# Side-chain replacements in an antibody Fv against a polyketide cyclase/dehydrase

The target was a polyketide cyclase/dehydrase from Bacteroidota, possibly a single domain of it: MIATFFIYEQFEYDTNRTRNKNIGDMNIPINKNAPVQSSFNIYIDAPKEKVWGLLTNINDWPNWQSDITQAILNQDLGEGVAFKWKAGGLSFNSQIHTMIPEEKLGWTGNTIGAKAIHNWFLSSAGKGTEVYVEESLQGVFPNLFTGYFQKNLDKGVQKNLMELKLVSEK

The starting Fv, numbered sequentially along each chain, was: VH: QVQLVESGGVVVQPGGSLRLSCAASGFTFSDYSMHWVRQAPGKGLEWVSLILRHFNIEHYSDSVKGRFTISRDNSKNSLYLQMNSLRTEDTALYYCAKAGQTPSGQQYIDAWGQGTLVTVSS VL: QSVLTQPPSASGTPGQRVTISCSGSSAIIGDYNVNWYQHLPGTAPKLLIYSDNKRPSGVPDRFSGSKSGTSASLAISGLQSEDEADYYCAAQDGNMNWVFGGGTKLTVL

Structure prediction before any mutation:
């Protein structure tokens, strides 16, 4: 189970991350061999503190992400924390694998027939924020219906970034 | 105005290595993603690589992946392309290019250099 | 990967309107902005059109871009001899890769 690495490795990994801090490091990188992958970046004219606050307030996702109908987080957010959400008629079980405040948020997503890795990066850019997202999608359904999932992921990533920009710039 | 000046193009043998440089001026270099684009003799433009303005994120065309490395040094306003394991099909005029971005996040190349010629022949 | 297809050549006489097409998949032309470049051999390429139909400052209004479905077009009205050049469409895909069309050589007769 990818999202639940790692109780013994988690301790060593967390120690190494502290000593080897790097803005590009994620605990779980996207799967570069996945049949479906998407990446995109956008400039948001808002401070990264505000952008981060909106991104990490998972219970509020349905209020600004039009494709999300439910999101449930029952504890304070952090590495190893699980949450559930619904988008596009699918239900996801997710777990945070990386959280570096105002810089990096990564989570895994499991749904019927598919597994996703979501990696979000934030950086200050003048008075605003640059956001880069990369996602990979694998499993029985992405392998069977690759073109459909690829088109939907590409549109979804762009839409998620645009909606984050719109809500952040208010 | 915006200037991009490429250098380092020479004749090299197949299997060899070469590093191209691009000196940028007339804009705040660190604010922009940068590209390499090439044109082989008698052929059209071919995208080679990009480096984002943030995150040290690099993307490569399949034709060069694993052989070429893009990099930047913002303190020197410089873009680089390290080319290894060169092949005859890498013979081209190599352009340095600067990308703008729309509010929706899509990029477009808005300025080009004059190019530097790389010839790979024995 | 993604392919943008252009006719290899086009021609017209001064004063005519010429249209250059760029065809691709809905995953590229349908979902991503199409840009157009003019390339005079021996010079740097020049941006003519970005975001499907927008002209940067300094580009004459006789150049226009449009997009419908899986096809984009560059139109040149009032054709002039200095318009003789190569023309390329370009777009990014969904994984930050870029693609250029094969180019169209425009001859002004």
């Amino acid at each position: 189970m990818i999202a639940t690495f790692f109780i013994y490795e988690q301790f060593e990994y967390d120690t190494n991350r502290t000593r080897n801090k790097n803005i590009g490091d994620m605990n779980i990188p996207i799967n570069k061999n996945a049949p479906v992958q998407s990446s995109f970046n956008i400039y948001i004219d808002a401070p990264k503190e505000k952008v981060w606050g909106l991104l990490t307030n998972i219970n509020d996702w349905p209020n600004w992400q039009s494709d999300i109908t439910q999101a449930i987080l029952n504890q304070d957010l952090g590495e190893g924390v699980a949450f559930k959400w619904k988008a596009g008629g699918l239900s996801f079980n997710s777990q945070i694998h990386t959280m570096i405040p105002e810089e990096k948020l990564g989570w895994t997503g499991n749904t019927i027939g598919a597994k996703a890795i979501h990696n979000w990066f934030l950086s200050s850019a003048g008075k605003g924020t640059e956001v880069y997202v990369e996602e990979s999608l694998q499993g029985v359904f992405p392998n069977l219906f690759t073109g459909y999932f690829q088109k939907n992921l590409d549109k979804g990533v762009q839409k998620n970034l645009m909606e984050l920009k719109l809500v952040s710039e208010k | 105005q915006v200037q991009l000046v490429e250098s380092g193009g020479v004749v090299v043998q197949p299997g060899g290595s070469l590093r191209l440089s691009c000196a940028a001026s007339g804009f705040t270099f660190s604010d922009y993603s940068m590209h390499w684009v090439r044109q082989a003799p008698g052929k059209g433009l071919e995208w080679v690589s990009l480096i984002l303005r943030h995150f040290n994120i690099e993307h490569y065309s399949d034709s060069v992946k694993g052989r070429f490395t893009i990099s930047r040094d913002n303190s020197k306003n410089s873009l680089y392309l390290q080319m290894n394991s060169l092949r005859t099909e890498d013979t081209a005029l190599y352009y340095c290019a600067k990308a703008g971005q729309t509010p929706s996040g899509q990029q477009y190349i808005d300025a080009w250099g004059q190019g530097t010629l790389v010839t790979v022949s024995s | 990967q993604s392919v943008l297809t252009q006719p290899p050549s086009a021609s017209g006489t001064p004063g005519q309107r010429v249209t250059i097409s760029c065809s691709g998949s809905s995953a590229i032309i349908g979902d991503y902005n199409v840009n157009w470049y003019q390339h005079l051999p021996g010079t740097a390429p020049k941006l003519l059109i970005y975001s499907d139909n927008k002209r940067p400052s300094g580009v004459p209004d006789r150049f226009s871009g449009s997009k419908s479905g899986t096809s984009a077009s560059l139109a040149i009205s009032g054709l002039q001899s200095e318009d003789e050049a190569d023309y390329y469409c370009a777009a990014q895909d969904g994984n930050m890769n870029w693609v250029f069309g094969g180019g169209t050589k425009l001859t002004v007769l």

The structures and binding outcomes are all computational predictions, and none has been measured by experiment.

1. The first trial made the replacement light S26D in CDR-L1, where the serine hydrogen-bonded to K151 on a target helix. The model expected binding to hold. The aspartate formed a salt bridge with the same lysine, probably exchanging one polar contact for another of similar worth. The starting design remained the incumbent.

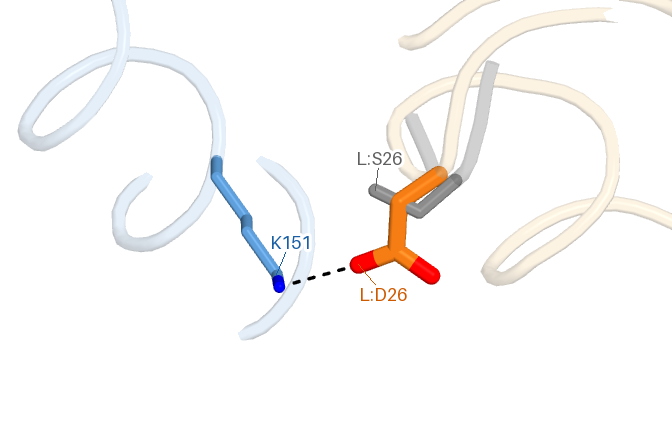
Light S26D beside target K151, with the old side chain in gray, the new one in orange and the target in blue. Only one of the repeated predictions is pictured each time, with dashes for its possible hydrogen bonds; the text goes by what most predictions agree on, which may be fewer bonds.

2. Heavy N56D changed a CDR-H2 residue that had no consistent contact with the target. The predicted outcome, compared with the incumbent, was a gain. The aspartate made no lasting contact either, but heavy H59 acquired a hydrogen bond to target Y132. Any benefit was presumably indirect, perhaps through the seating of the loop. N56D was carried forward.

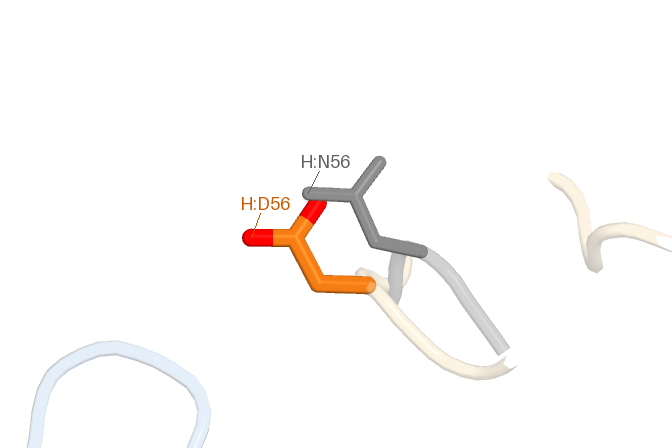
Heavy N56D, with no target residue near enough to be drawn.

3. This trial combined heavy F55K, light D31A and light Y32F. Heavy F55 lay across target strand residues F121, L122, S123, E130, V131 and Y132. Light D31 formed salt bridges with target K151 and K155, while light Y32 packed against and hydrogen-bonded to target Q158. The bottom line was poorer predicted binding. The pose shifted, the lysine found no stable partner, and the alanine only grazed target Q158, although the phenylalanine packed against target F40 and Q158. Giving up a hydrophobic contact and polar links together was a plausible cause, but the blame could not be divided. All three were dropped.

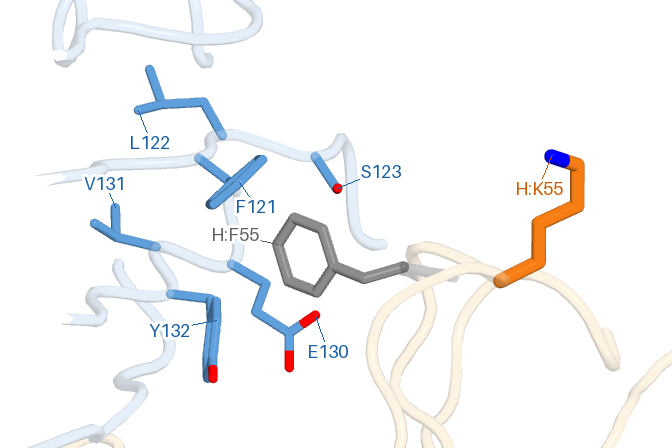
Heavy F55K with target F121, L122, S123, E130, V131 and Y132.

4. Light M96Q altered a CDR-L3 methionine that rested against target S39, F40, N41 and Y132. With this replacement, engagement was expected to be preserved. The glutamine hydrogen-bonded to target N41, while the bond from heavy H59 to target Y132 disappeared, among other small rearrangements. The new polar contacts seemed roughly to repay the lost packing, and the incumbent stayed.

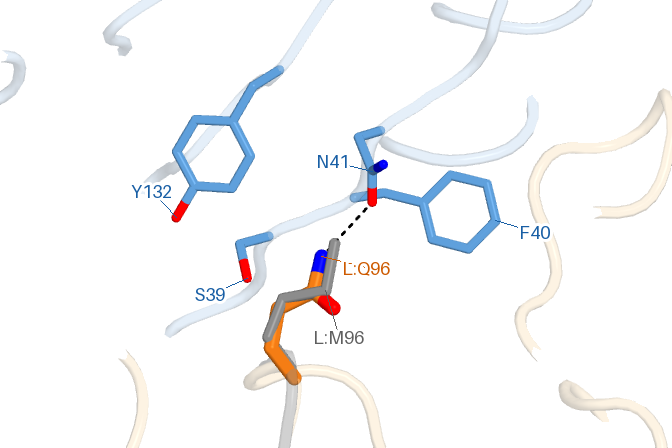
Light M96Q with target S39, F40, N41 and Y132.

5. Light S26Q returned to the serine that hydrogen-bonded to target K151. Here the model expected binding to fall. The glutamine hardly reached the lysine. Serine and aspartate had each made a polar contact with it, so the longer, more flexible side chain may have been poorly placed to do the same. The serine was kept.

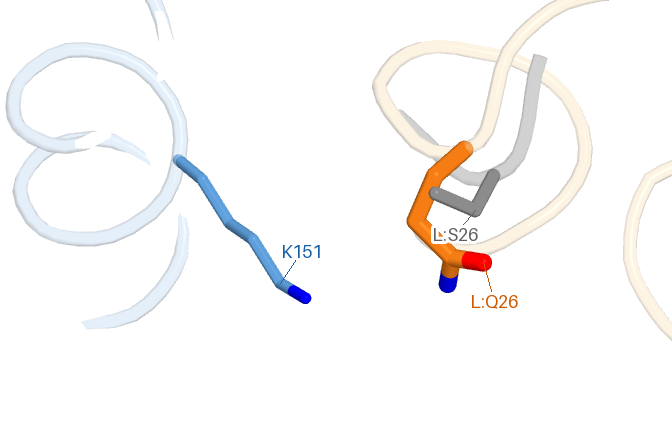
Light S26Q beside target K151.

6. Light S26D was tried again, now alongside heavy D56, once more replacing the serine bonded to target K151. Relative to the incumbent, the computed outcome was a wash. The salt bridge to target K151 reappeared; light D31 gained packing against target K155, and light N95 lost packing against target S38. An exposed ion pair competes with water, which may explain why the charge bought nothing. It was not adopted.

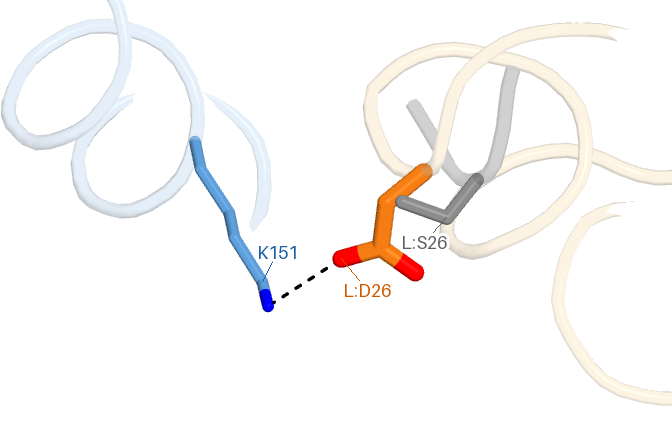
Light S26D and target K151, in the design carrying heavy D56.

7. Heavy R53I replaced a CDR-H2 arginine that both lay against target E130 and formed a salt bridge with it. The upshot was weaker predicted binding. Isoleucine still touched the glutamate but could not pair with its charge. Heavy H54, F55 and Q106 each lost some packing, and new contacts to target Y43 and G126 evidently did not compensate. The salt bridge probably helped position the loop, and the arginine stayed.

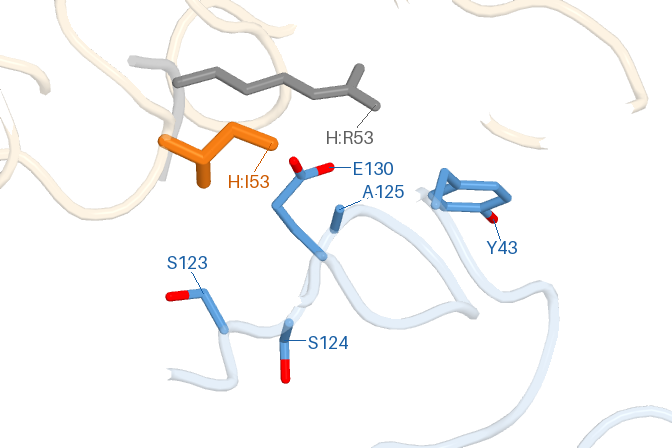
Heavy R53I with target Y43, S123, S124, A125 and E130.

8. Heavy Q101Y, heavy P103D and light N95H went in together. In CDR-H3, heavy Q101 brushed target N41, I42, Y43 and E130, and heavy P103 brushed target I42 and K165. Light N95 packed against target Q37 and S38 and hydrogen-bonded to S39. Engagement was predicted to be severely impaired. No reliable pose emerged, leaving no contacts to explain the result. The new rings might have crowded the target strand, or losing the proline might have loosened the loop. The set was discarded.

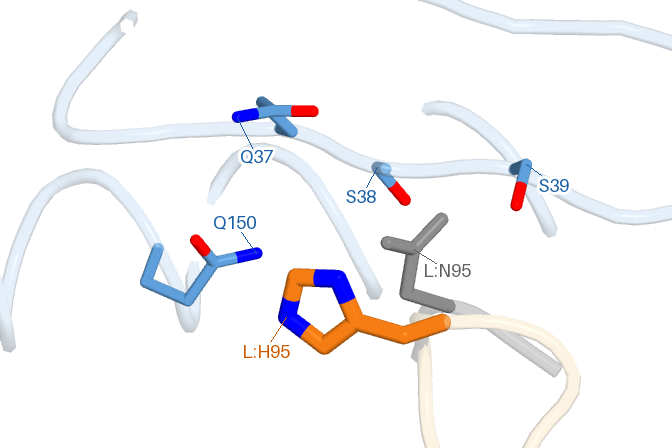
Light N95H with target Q37, S38, S39 and Q150.

9. Light D31N was paired with light M96Q. The aspartate had been salt-bridged to target K151 and K155, and the methionine had packed against target S39, F40, N41 and Y132. The model expected binding to rise. Light N31 packed along the helix and hydrogen-bonded to target D154 and the backbone of K151, while its own backbone bonded to target Q158. Light Y32 also engaged target D154, and light Q96 bonded to target N41. This apparently outweighed the lost salt bridges and the lost hydrogen bonds from heavy H59, light S26 and light G94. Since M96Q alone had been neutral in trial 4, the gain pointed to D31N. An amide can donate a hydrogen bond to target D154, which a carboxylate would tend to repel. Both replacements entered the incumbent.

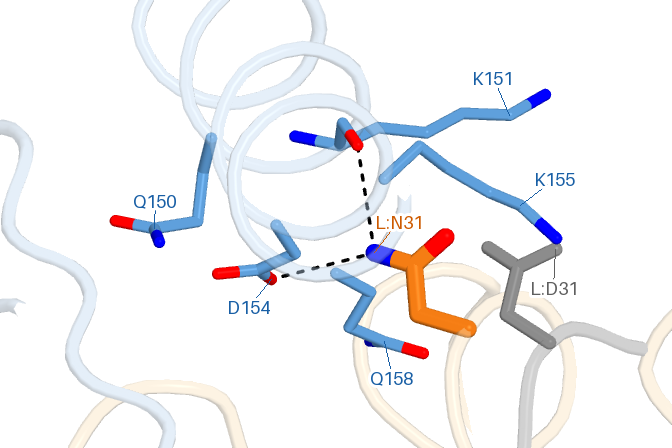
Light D31N with target Q150, K151, D154, K155 and Q158.

10. Heavy L52N changed the CDR-H2 leucine that sat against target Y132. Compared with the incumbent, the predicted outcome was a large loss. The variant could not be placed on the target with confidence. Asparagine is close to leucine in size but polar, so the tyrosine ring probably needed a hydrophobic partner here. The leucine was retained.

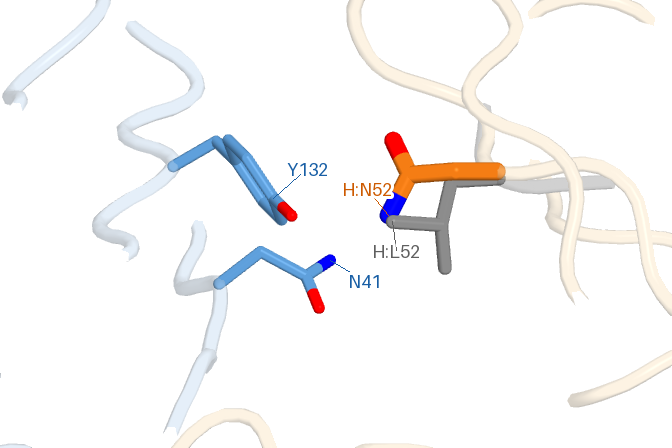
Heavy L52N, superimposed on the earlier design's pose, with target N41 and Y132.

11. This trial joined heavy Q107Y with light N31D. The CDR-H3 glutamine lightly touched target N41, and the asparagine made the hydrogen bonds to target K151, D154 and Q158. The net result was much poorer predicted binding, with no dependable pose. Restoring the aspartate presumably undid the gain of trial 9. However, the trial 4 variant had held its pose and differed from this one only in keeping heavy Q107. That implicated the tyrosine, which may have been too bulky beside target N41. Neither replacement was kept.

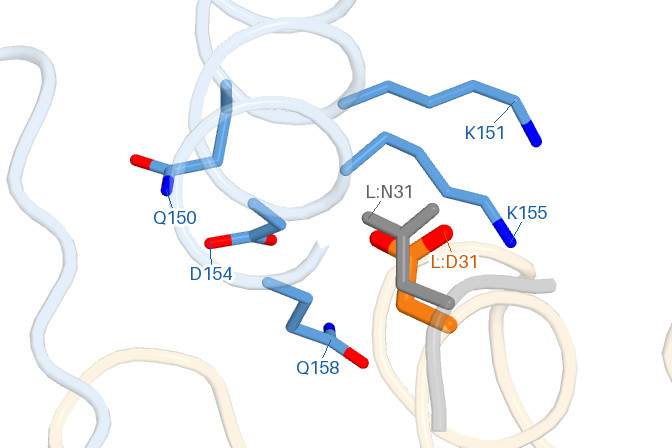
Light N31D with target Q150, K151, D154, K155 and Q158.

12. Light N95E and Q96N changed neighbors in CDR-L3. Light N95 by now only skimmed target Q37, S38 and S39, while light Q96 hydrogen-bonded to target N41. With this pair, engagement was expected to be greatly impaired. The glutamate packed against and bonded to target Q37, and the backbone of light G94 gained a bond to target S39. The asparagine at 96, however, made only faint contact with target S39. It may have been too short to reach target N41, as methionine and glutamine both had, though the glutamate could have shared the blame. The incumbent was unchanged.

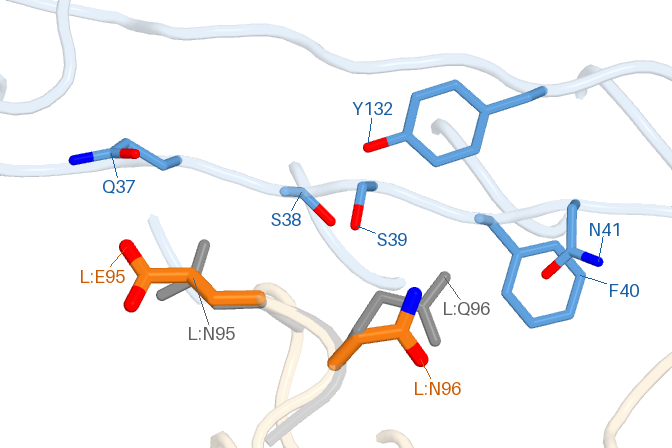
Light N95E and Q96N with target Q37, S38, S39, F40, N41 and Y132.

13. Light N31H replaced, on its own, the asparagine bonded to target K151, D154 and Q158. The model expected binding to fall sharply. Histidine packed against target K151 and K155 but made none of the hydrogen bonds. Its ring likely could not reproduce the amide's fit against the helix, and it lacked the negative charge that had let aspartate pair with the lysines. The asparagine stayed.

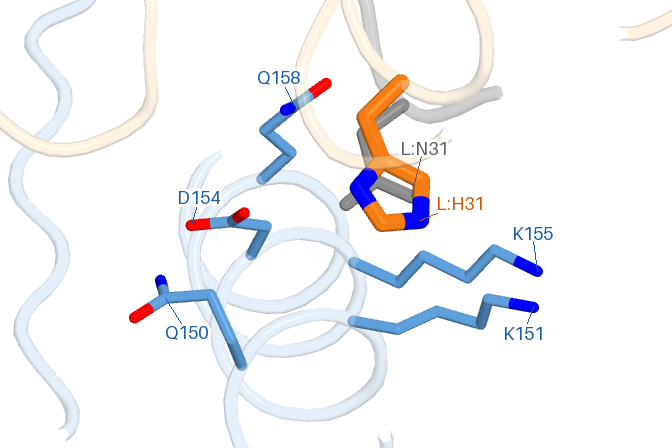
Light N31H with target Q150, K151, D154, K155 and Q158.

14. Heavy L52W was combined with heavy H54G. The leucine lay against target Y132, and the histidine against target A125 and E130. Set against the incumbent, the computed outcome was a large loss, and no trustworthy pose was found. Tryptophan may have overfilled the space beside the tyrosine, while glycine removed a packing side chain and may have made the loop more flexible. Their effects could not be separated, and both were set aside.

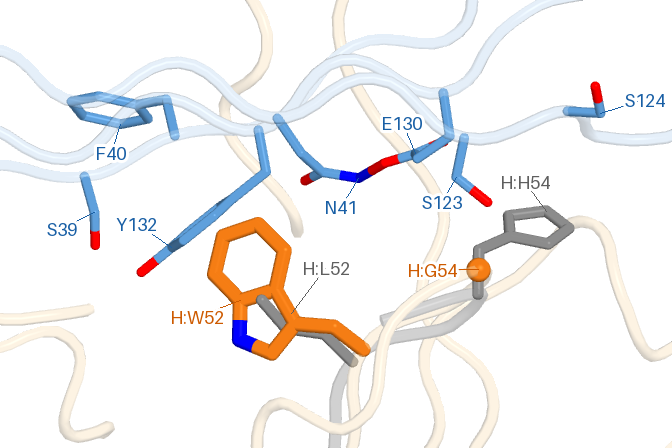
Heavy H54G and L52W with target S39, F40, N41, S123, S124, E130 and Y132.

15. This trial brought together heavy F55I, heavy P103D and light W98A. Heavy F55 covered target F121 to S123 and E130 to Y132, heavy P103 grazed target I42, M162 and K165, and light W98 had no persistent target contact. The bottom line was improved predicted binding. Heavy I55 kept the packing against target F121, S123, E130 and Y132. Heavy D103 remained peripheral, and light A98 stayed out of contact. Elsewhere, heavy L52 gained packing against target N41, the backbone of heavy H54 bonded to target S123, and light Q96 bonded to target S39. Smaller side chains may have let the loops settle closer, but no single replacement could be credited. All three were carried forward.

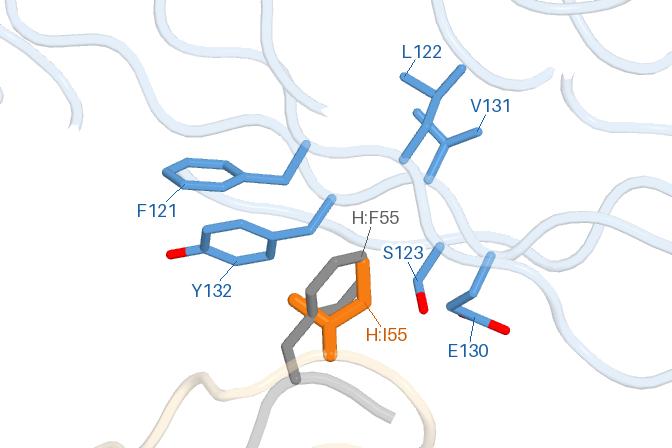
Heavy F55I with target F121, L122, S123, E130, V131 and Y132.

The design from trial 15 was the best overall, with a confidently modeled interface and far better predicted binding than the start. It carried heavy F55I, N56D and P103D, and light D31N, M96Q and W98A.

Its sequence was: VH: QVQLVESGGVVVQPGGSLRLSCAASGFTFSDYSMHWVRQAPGKGLEWVSLILRHIDIEHYSDSVKGRFTISRDNSKNSLYLQMNSLRTEDTALYYCAKAGQTDSGQQYIDAWGQGTLVTVSS VL: QSVLTQPPSASGTPGQRVTISCSGSSAIIGNYNVNWYQHLPGTAPKLLIYSDNKRPSGVPDRFSGSKSGTSASLAISGLQSEDEADYYCAAQDGNQNAVFGGGTKLTVL

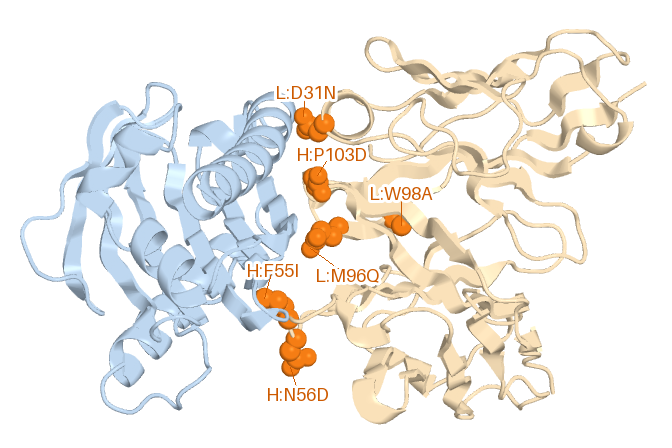
The whole final complex, with the target in pale blue, the binder in pale orange and the side chains that differ from the start as orange spheres.

Against the target's strands, the predictions favored hydrophobic side chains of moderate size: leucine at heavy 52 and isoleucine at heavy 57 against target Y132, and isoleucine or phenylalanine at heavy 55 over target F121. They also favored arginine at heavy 53 to pair with target E130, with heavy H54 packed alongside. Aspartate at heavy 56 appeared to help without touching the target.

Around target S39 and N41, the preferred design offered hydrogen bonds from glutamines at heavy 101, heavy 107 and light 96, although methionine served about as well at light 96 when compared directly. On the helix, the predictions favored asparagine at light 31, bonding to target D154 and the backbone of K151, supported by light Y32 and by heavy Q106 at target Q158. Serine and aspartate were interchangeable at light 26.

The predictions argued against asparagine at heavy 52, loss of the charge at heavy 53, tyrosine at heavy 107, histidine at light 31 and glutamine at light 26. Less firmly, since these came only in combinations, they disfavored lysine at heavy 55, a shorter side chain at light 96, and added bulk at heavy 52, heavy 101 or light 95. Despite the helix's lysines, the models favored a well-placed neutral amide at light 31 over an acidic side chain.